Student: The target is a thioesterase family protein from Tetrasphaera.

Target sequence: MRYHETDAQGFLFNARYLEVADVAMTEWLRSLGFTYDALVADGLDVSVVTATIHFKSPARFDDVLDADVRCTRVGRSSFVLAVEISRAGDAVATVDLVYVNVDTATATSRPLPEFFTRALVDPRDGPRP

Starting binder: MFFVLFLNRIKNKDGKDSFVRIYFVFKDGKIYVFVYEDNKERYKGEISLYKKTTIEIPVDNYRFRFTFKLSKDGSTLKVFKRFWKIR

Predicted structure:
């Protein structure tokens, strides 16, 4: 019995938004030429510090959801991704995610390396070959 | 209403990397909280969702603090997360 499959449709519906955003962020990193494991190996470990979810319309469990990811802000140790979630072009939700690069051993923030910052500022100029 | 907040990598008590997964489920004016470390349940609880709600969750030598803010019409949820190492 799976934990998230035994609950009401509303429970599974809301899990889809955050799962969709997480998958979209991972695929977005890959489109820039990064993998999560490679970033971690280079000492770049990003953590969500704020998530803002704007609910627009309900989605059903079996809906096919599309996610569009955009980096909307880059700071010294943080960046913001805006995720627009839709179903067949109709808006379902948006998720704004604030990420911070952290040193996991000390739980303190640290600056984003320039190679990562450049990829966030000009994602369309430099998708990895 | 259910939210999956991925993911914090931490150093566990053995000095190895582990991943903390924290679930929040909004239902009937409450937030149900589930915390896992590498698929092992560390915490399960509930809090009443009002204008602003804060919960602190210890995991190994770390403490996580979450603050929730739901808009009056229920259309917007903000979740603030901080974590720090316990001395």
């Amino acid at each position: 019995m799976r934990y998230h499959e035994t609950d009401a449709q509303g429970f599974l519906f809301n899990a889809r938004y955050l799962e969709v955003a997480d998958v979209a962020m991972t695929e977005w990193l890959r489109s820039l030429g990064f993998t999560y494991d490679a970033l971690v190996a280079d000492g770049l470990d990003v953590s969500v510090v704020t998530a803002t979810i704007h609910f627009k319309s309900p989605a059903r469990f079996d809906d096919v959801l599309d996610a569009d990811v955009r980096c909307t802000r880059v700071g010294r140790s943080s960046f913001v991704l805006a995720v627009e979630i839709s179903r067949a072009g109709d808006a379902v939700a948006t998720v704004d995610l604030v990420y911070v690069n952290v040193d996991t051993a000390t739980a303190t923030s640290r600056p984003l390396p320039e190679f990562f910052t450049r990829a966030l500022v000009d994602p369309r100029d430099g998708p990895r070959p | 209403m259910f939210f999956v907040l991925f993911l914090n990598r931490i150093k566990n008590k053995d000095g190895k990397d582990s991943f903390v997964r924290i679930y929040f489920v909004f239902k009937d004016g409450k937030i149900y909280v589930f915390v896992y470390e590498d698929n092992k349940e560390r915490y399960k609880g509930e809090i009443s969702l009002y204008k602003k709600t804060t919960i602190e969750i210890p995991v190994d030598n770390y403490r996580f603090r979450f603050t929730f803010k739901l808009s009056k019409d229920g259309s917007t949820l903000k979740v603030f997360k901080r974590f720090w190492k316990i001395r």

Tutor: Every structure and every effect on binding here is computed, not measured.

Student: The first trial makes F19L, Y62Q and T76I. On the target, Phe19 rests against Tyr36, while Tyr62 hydrogen-bonds to the Thr104 backbone and Thr76 to His54. Would the edited binder hold on more firmly?

Tutor: No, less firmly, the predictions say. The binder shifts: Leu19 has no stable contact, Gln62 only grazes Thr104, and Ile76 touches His54 but has no hydroxyl to bond with it. The lost hydrogen bonds may contribute.

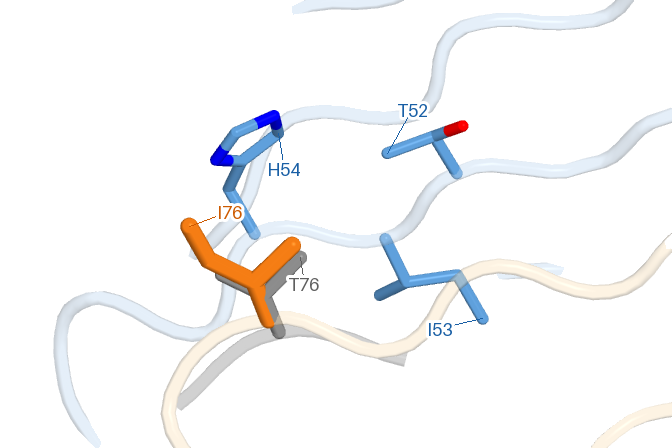
T76I beside target Thr52, Ile53 and His54, with the old side chain gray, the new orange and the target's residues blue. Each close-up shows one of several predicted models, with close polar atoms joined by dashes; the description keeps to bonds found in a majority of the models.

Student: Next come R9I, L77M and K78R. Arg9 touches target Val40 and forms a salt bridge with Asp45, Leu77 pairs backbones with Ile53 and touches Phe55, and Lys78 lies against Thr52. Do these edits strengthen or weaken the complex?

Tutor: They greatly weaken the predicted complex, leaving no reliable placement. Isoleucine cannot form the salt bridge, a plausible but unisolated cause.

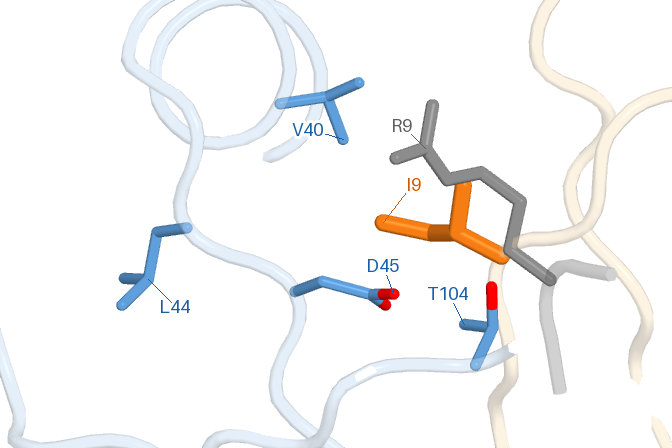
R9I with target Val40, Leu44, Asp45 and Thr104.

Student: Would you expect R9N, K11E and T76S to help? They replace that same arginine, Lys11 against target Ala105, and the threonine bonded to His54.

Tutor: No, they should hinder engagement. Asn9 hydrogen-bonds to Asp45 without a charge, Glu11 hardly reaches Ala105, and Ser76 touches His54 without bonding. Losing positive charge near an aspartate probably hurts.

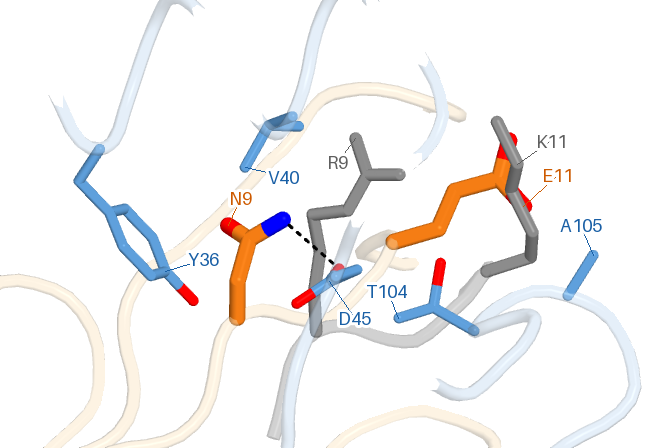
R9N and K11E near target Val40, Asp45 and Ala105.

Student: Are K11D, F19I and F83I harmful or helpful? The old residues contact target Ala105, Tyr36, and Val102 with Ala107, respectively.

Tutor: Harmful, by prediction. None of the replacements keeps a stable contact, and the shifted binder loses hydrogen bonds from its Tyr62, Thr76 and Lys85. The shorter side chains may not reach.

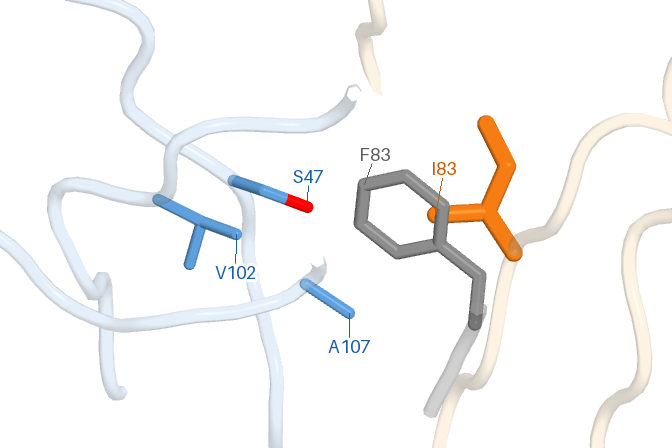
F83I with target Ser47, Val102 and Ala107.

Student: F83L changes that ring again, alongside F6M, where Phe6 grazes target Val48. Would the grip be firmer?

Tutor: No, it is modelled as less firm. The binder moves and Met6 settles against Val48, but Leu83 only brushes Ala107. That hydrophobic patch may need a ring's breadth.

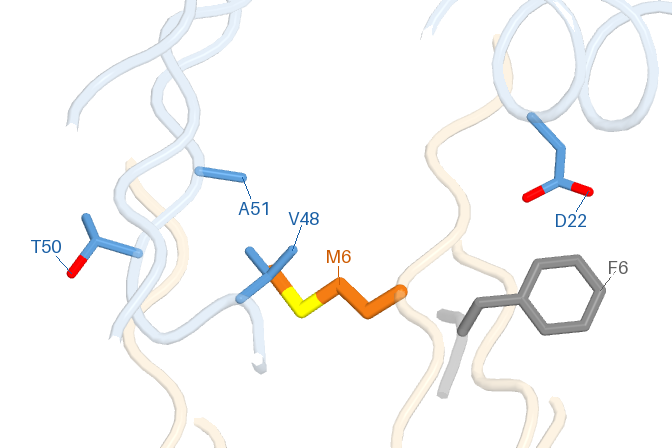
F6M with target Asp22, Val48, Thr50 and Ala51.

Student: Do F3L and V4F strengthen or weaken the complex? Phe3 leans on target Leu18, which Val4 scarcely reaches.

Tutor: Neither, in the predictions, so the starting design remains the running best. After a shift, Leu3 meets target Leu12 and Leu18, and Phe4 meets Leu18, Ala51 and Ile53. Extra hydrophobic contact need not bring a gain.

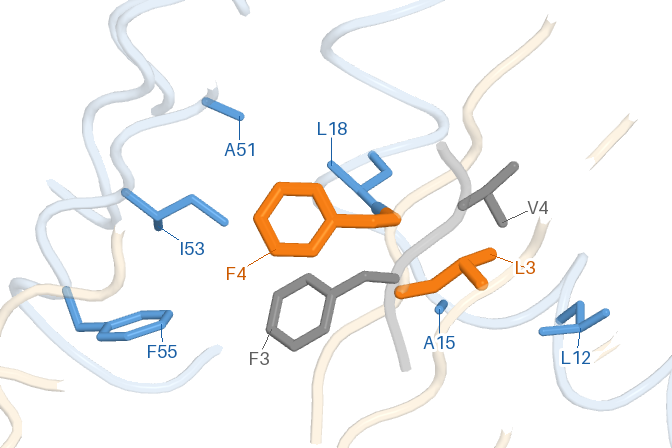
F3L and V4F near target Leu12, Leu18, Ala51 and Ile53.

Student: Should F2I, S75Y and K78L help engagement? Phe2 skims target Tyr3, Ser75 pairs backbones with Phe55, and Lys78 touches Thr52.

Tutor: No, they should hinder it severely. No dependable arrangement emerges, so there are no contacts to explain why.

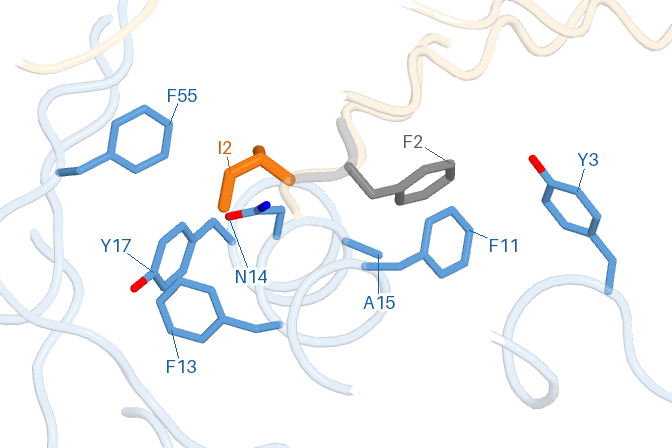
F2I laid onto the earlier pose, near target Tyr3, Tyr17 and Phe55.

Student: Are M1T and F2Y harmful or helpful? Met1 has no lasting target contact, and Phe2 has just that light touch.

Tutor: Harmful, as computed. The binder shifts, Thr1 stays free and Tyr2 lies against target Tyr17 and Phe55. These contacts don't explain the decline.

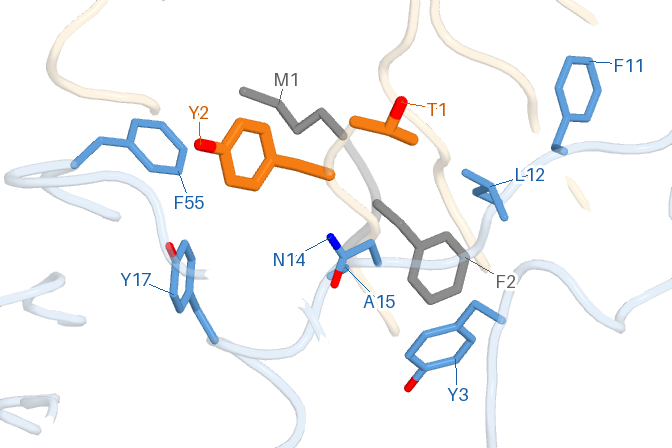
F2Y and M1T near target Tyr3, Tyr17 and Phe55.

Student: Would F34M and K81S give a firmer hold? Phe34 has no consistent contact. Lys81 hydrogen-bonds to target Ser47 and the Val48 backbone, and pairs backbones with Val49.

Tutor: Yes, firmer by prediction, and this becomes the running best. Ser81 gives up Ser47 but keeps the other bonds. The binder repositions, bringing its Met34 and Val25 against target Phe13. That packing may help, though neither edit is tested alone.

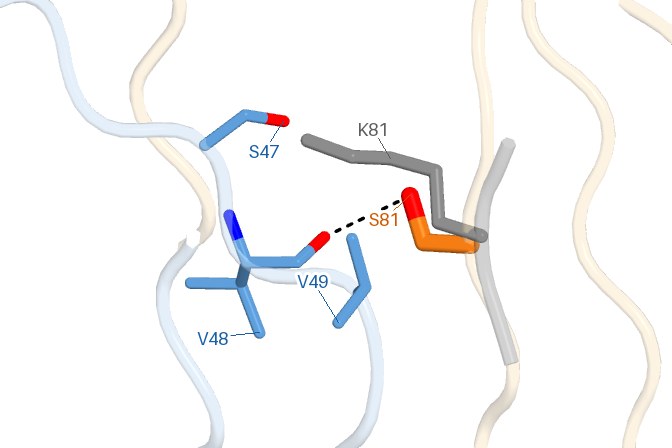
K81S with target Ser47, Val48 and Val49.

Student: On that design, do F26E and K78R strengthen or weaken the complex? Phe26 contacts target Phe55, and Lys78 contacts Thr52.

Tutor: They strengthen the modelled complex and join the running best. Glu26 touches target Leu12, and Arg78 stays on Thr52. With another shift, binder Phe3 reaches Ala15 and Arg16, and binder Leu7 pairs backbones with Val48, possibly explaining the gain. K78R also appears in the second trial's collapse, so a group's outcome cannot be assigned to each member.

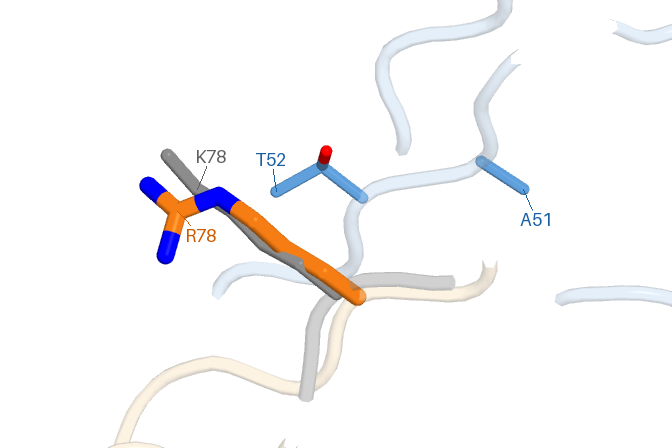
K78R by target Ala51 and Thr52, with the old binder laid onto the new pose.

Student: Would you expect F3D and V79W to help? Phe3 now sits against target Leu12, Ala15 and Arg16, and Val79 pairs backbones with Ala51.

Tutor: No, they should hinder engagement. Trp79 keeps the pairing and packs against Ala51, but Asp3 merely grazes target Glu19, a like charge, and the Leu7 pairing disappears. Aspartate probably suits this partly hydrophobic spot poorly.

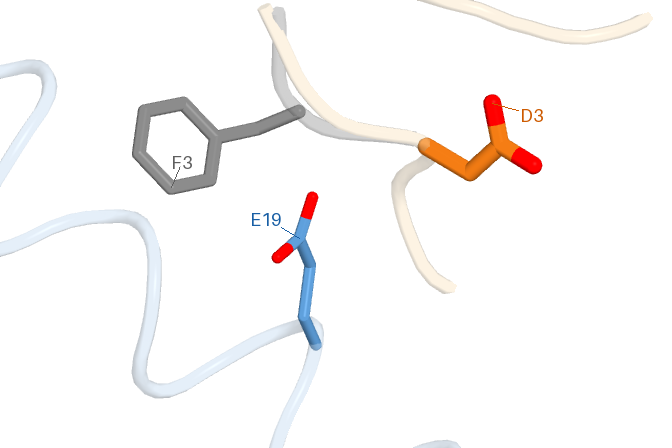
F3D by target Glu19, with the old binder laid onto the new pose.

Student: Are M1Q and F3L harmful or helpful? They replace Met1, now against target Phe61, and the same Phe3.

Tutor: The prediction is harmful. Gln1 brushes target Phe13 and Asn14, while Leu3 meets Asn14, Ala15 and Leu18. The binder shifts and again loses the Leu7 pairing, which may matter more.

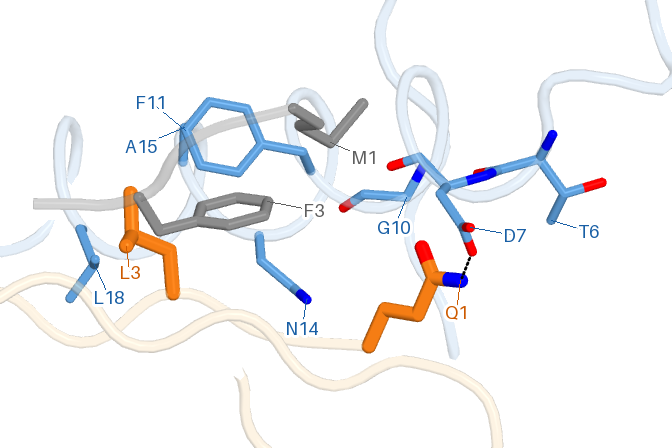
F3L and M1Q near target Asn14, Ala15 and Leu18, with the old binder laid onto the new pose.

Student: Would L49I and K85L make the hold firmer? Leu49 touches target Phe11, and Lys85 hydrogen-bonds to the Ala105 backbone.

Tutor: No, a looser hold is expected. Ile49 hardly touches target Ala8, and Leu85 rests on Thr106 but lacks lysine's hydrogen-bonding amine. Losing that bond and the Leu7 pairing could account for it.

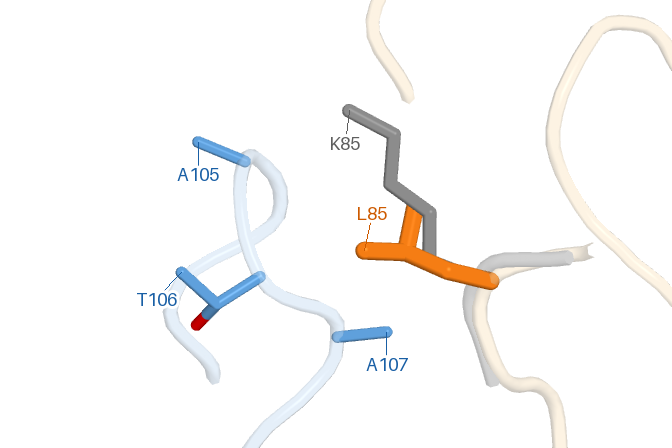
K85L with target Ala105, Thr106 and Ala107.

Student: Do F3L and S81I strengthen or weaken the complex? Phe3 has the same partners, and Ser81 pairs backbones with target Val49.

Tutor: They weaken it, in the predictions. Ile81 keeps its pairing and Leu3 contacts target Ala15 and Leu18, but Leu7 is unpaired once more, a possible cause. F3L is part of an earlier neutral result, so context may matter.

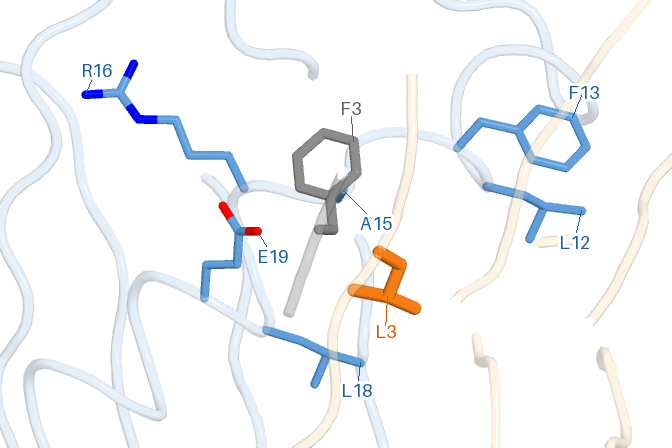
F3L near target Leu12, Ala15, Arg16 and Leu18.

Student: Should F3Y, L7V and R9P help? Besides Phe3, they change Leu7, paired with target Val48, and Arg9, which touches Tyr36 and bridges to Asp45.

Tutor: No, they should hinder engagement. Tyr3 and Val7 make only glancing contacts. Pro9 lies against target Asp45, Val46, Ser47 and Thr104, but has neither a charge nor a backbone NH. The lost salt bridge and pairing are likely contributors.

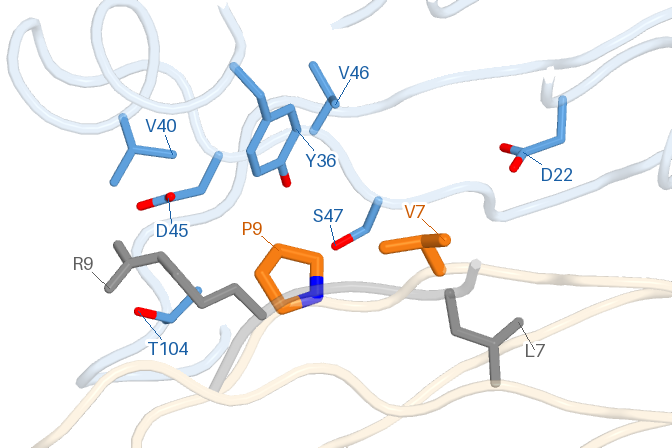
R9P and L7V near target Asp45, Val46, Ser47 and Thr104.

Student: Are F6L, Y50N and S75T harmful or helpful? Phe6 skims target Asp22, Tyr36, Val46 and Val48. Tyr50 touches Tyr3 and hydrogen-bonds to Asp7, and Ser75 pairs backbones with Phe55.

Tutor: Very harmful, as modelled. Leu6 packs against Val48 and Thr75 stays paired, but Asn50 loses contact, and the shifted binder drops the Leu7 pairing. These contacts don't explain so large a decline.

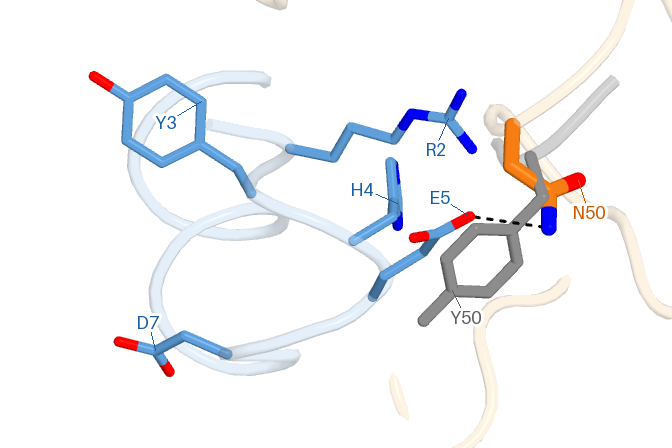
Y50N near target Tyr3, Glu5 and Asp7.

Student: Would F19Y, Y50G and V79I give a firmer hold? Phe19 contacts target Tyr36, Tyr50 engages Tyr3 and Asp7, and Val79 pairs backbones with Ala51.

Tutor: Yes, firmer by prediction, making a new running best. Tyr19 only grazes Tyr36 and Gly50 has no stable contact, so the old contacts there seem dispensable. Ile79 keeps its pairing and adds packing against Ala51. That might help, although Trp79 does likewise in a weaker design.

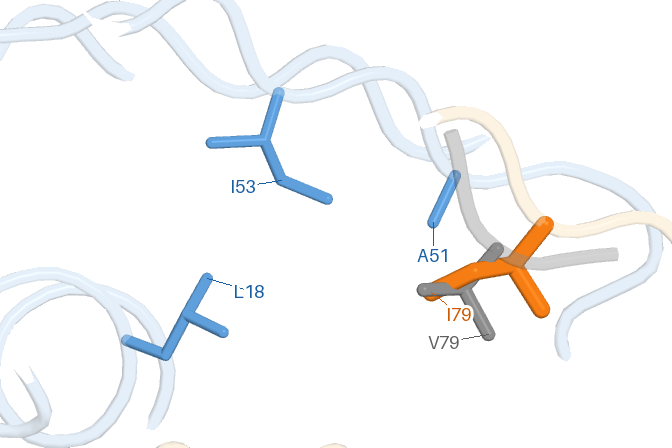
V79I with target Leu18, Ala51 and Ile53.

Student: Which design is best overall?

Tutor: That last one, carrying F34M, K81S, F26E, K78R, F19Y, Y50G and V79I. Its interface is confidently predicted, and its computed binding is far better than the starting design's.

Final binder: MFFVLFLNRIKNKDGKDSYVRIYFVEKDGKIYVMVYEDNKERYKGEISLGKKTTIEIPVDNYRFRFTFKLSKDGSTLRIFSRFWKIR

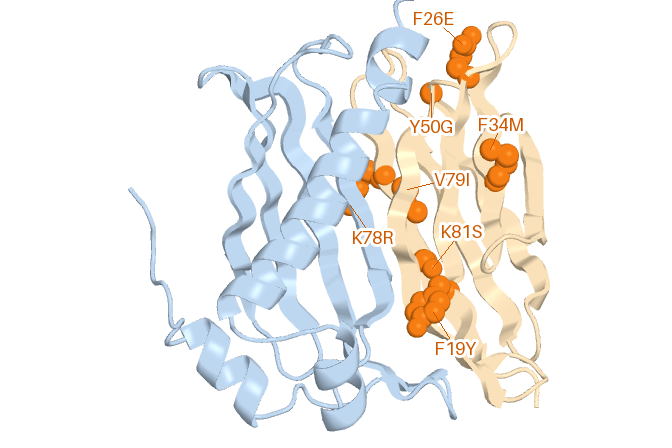
The final complex, with the target pale blue, the binder pale orange and the changed side chains as orange spheres.

Student: What does this target want from a binder?

Tutor: The predictions favor backbone pairing along its strand: binder Ser75, Leu77, Ile79 and Ser81 with target Phe55, Ile53, Ala51 and Val49, plus binder Leu7 with Val48. Along that stretch, binder Thr76 and Arg78 supply polar groups for target His54 and Thr52, and Phe80 covers Thr50.

They also favor a positive residue at binder position 9 for target Asp45, an aromatic ring at 83 for Val102 and Ala107, and hydrogen-bond donors at 62 and 85 for the Thr104 and Ala105 backbones. Phenylalanine at 3 suits target Ala15 and Leu18.

They argue against removing the charge at 9, shrinking the ring at 83, placing an acid at 3, or trading the Leu7 pairing for scattered packing. Both trials changing Ser75 fare very badly, which suggests leaving it alone. Since every trial combines edits, each preference remains an inference.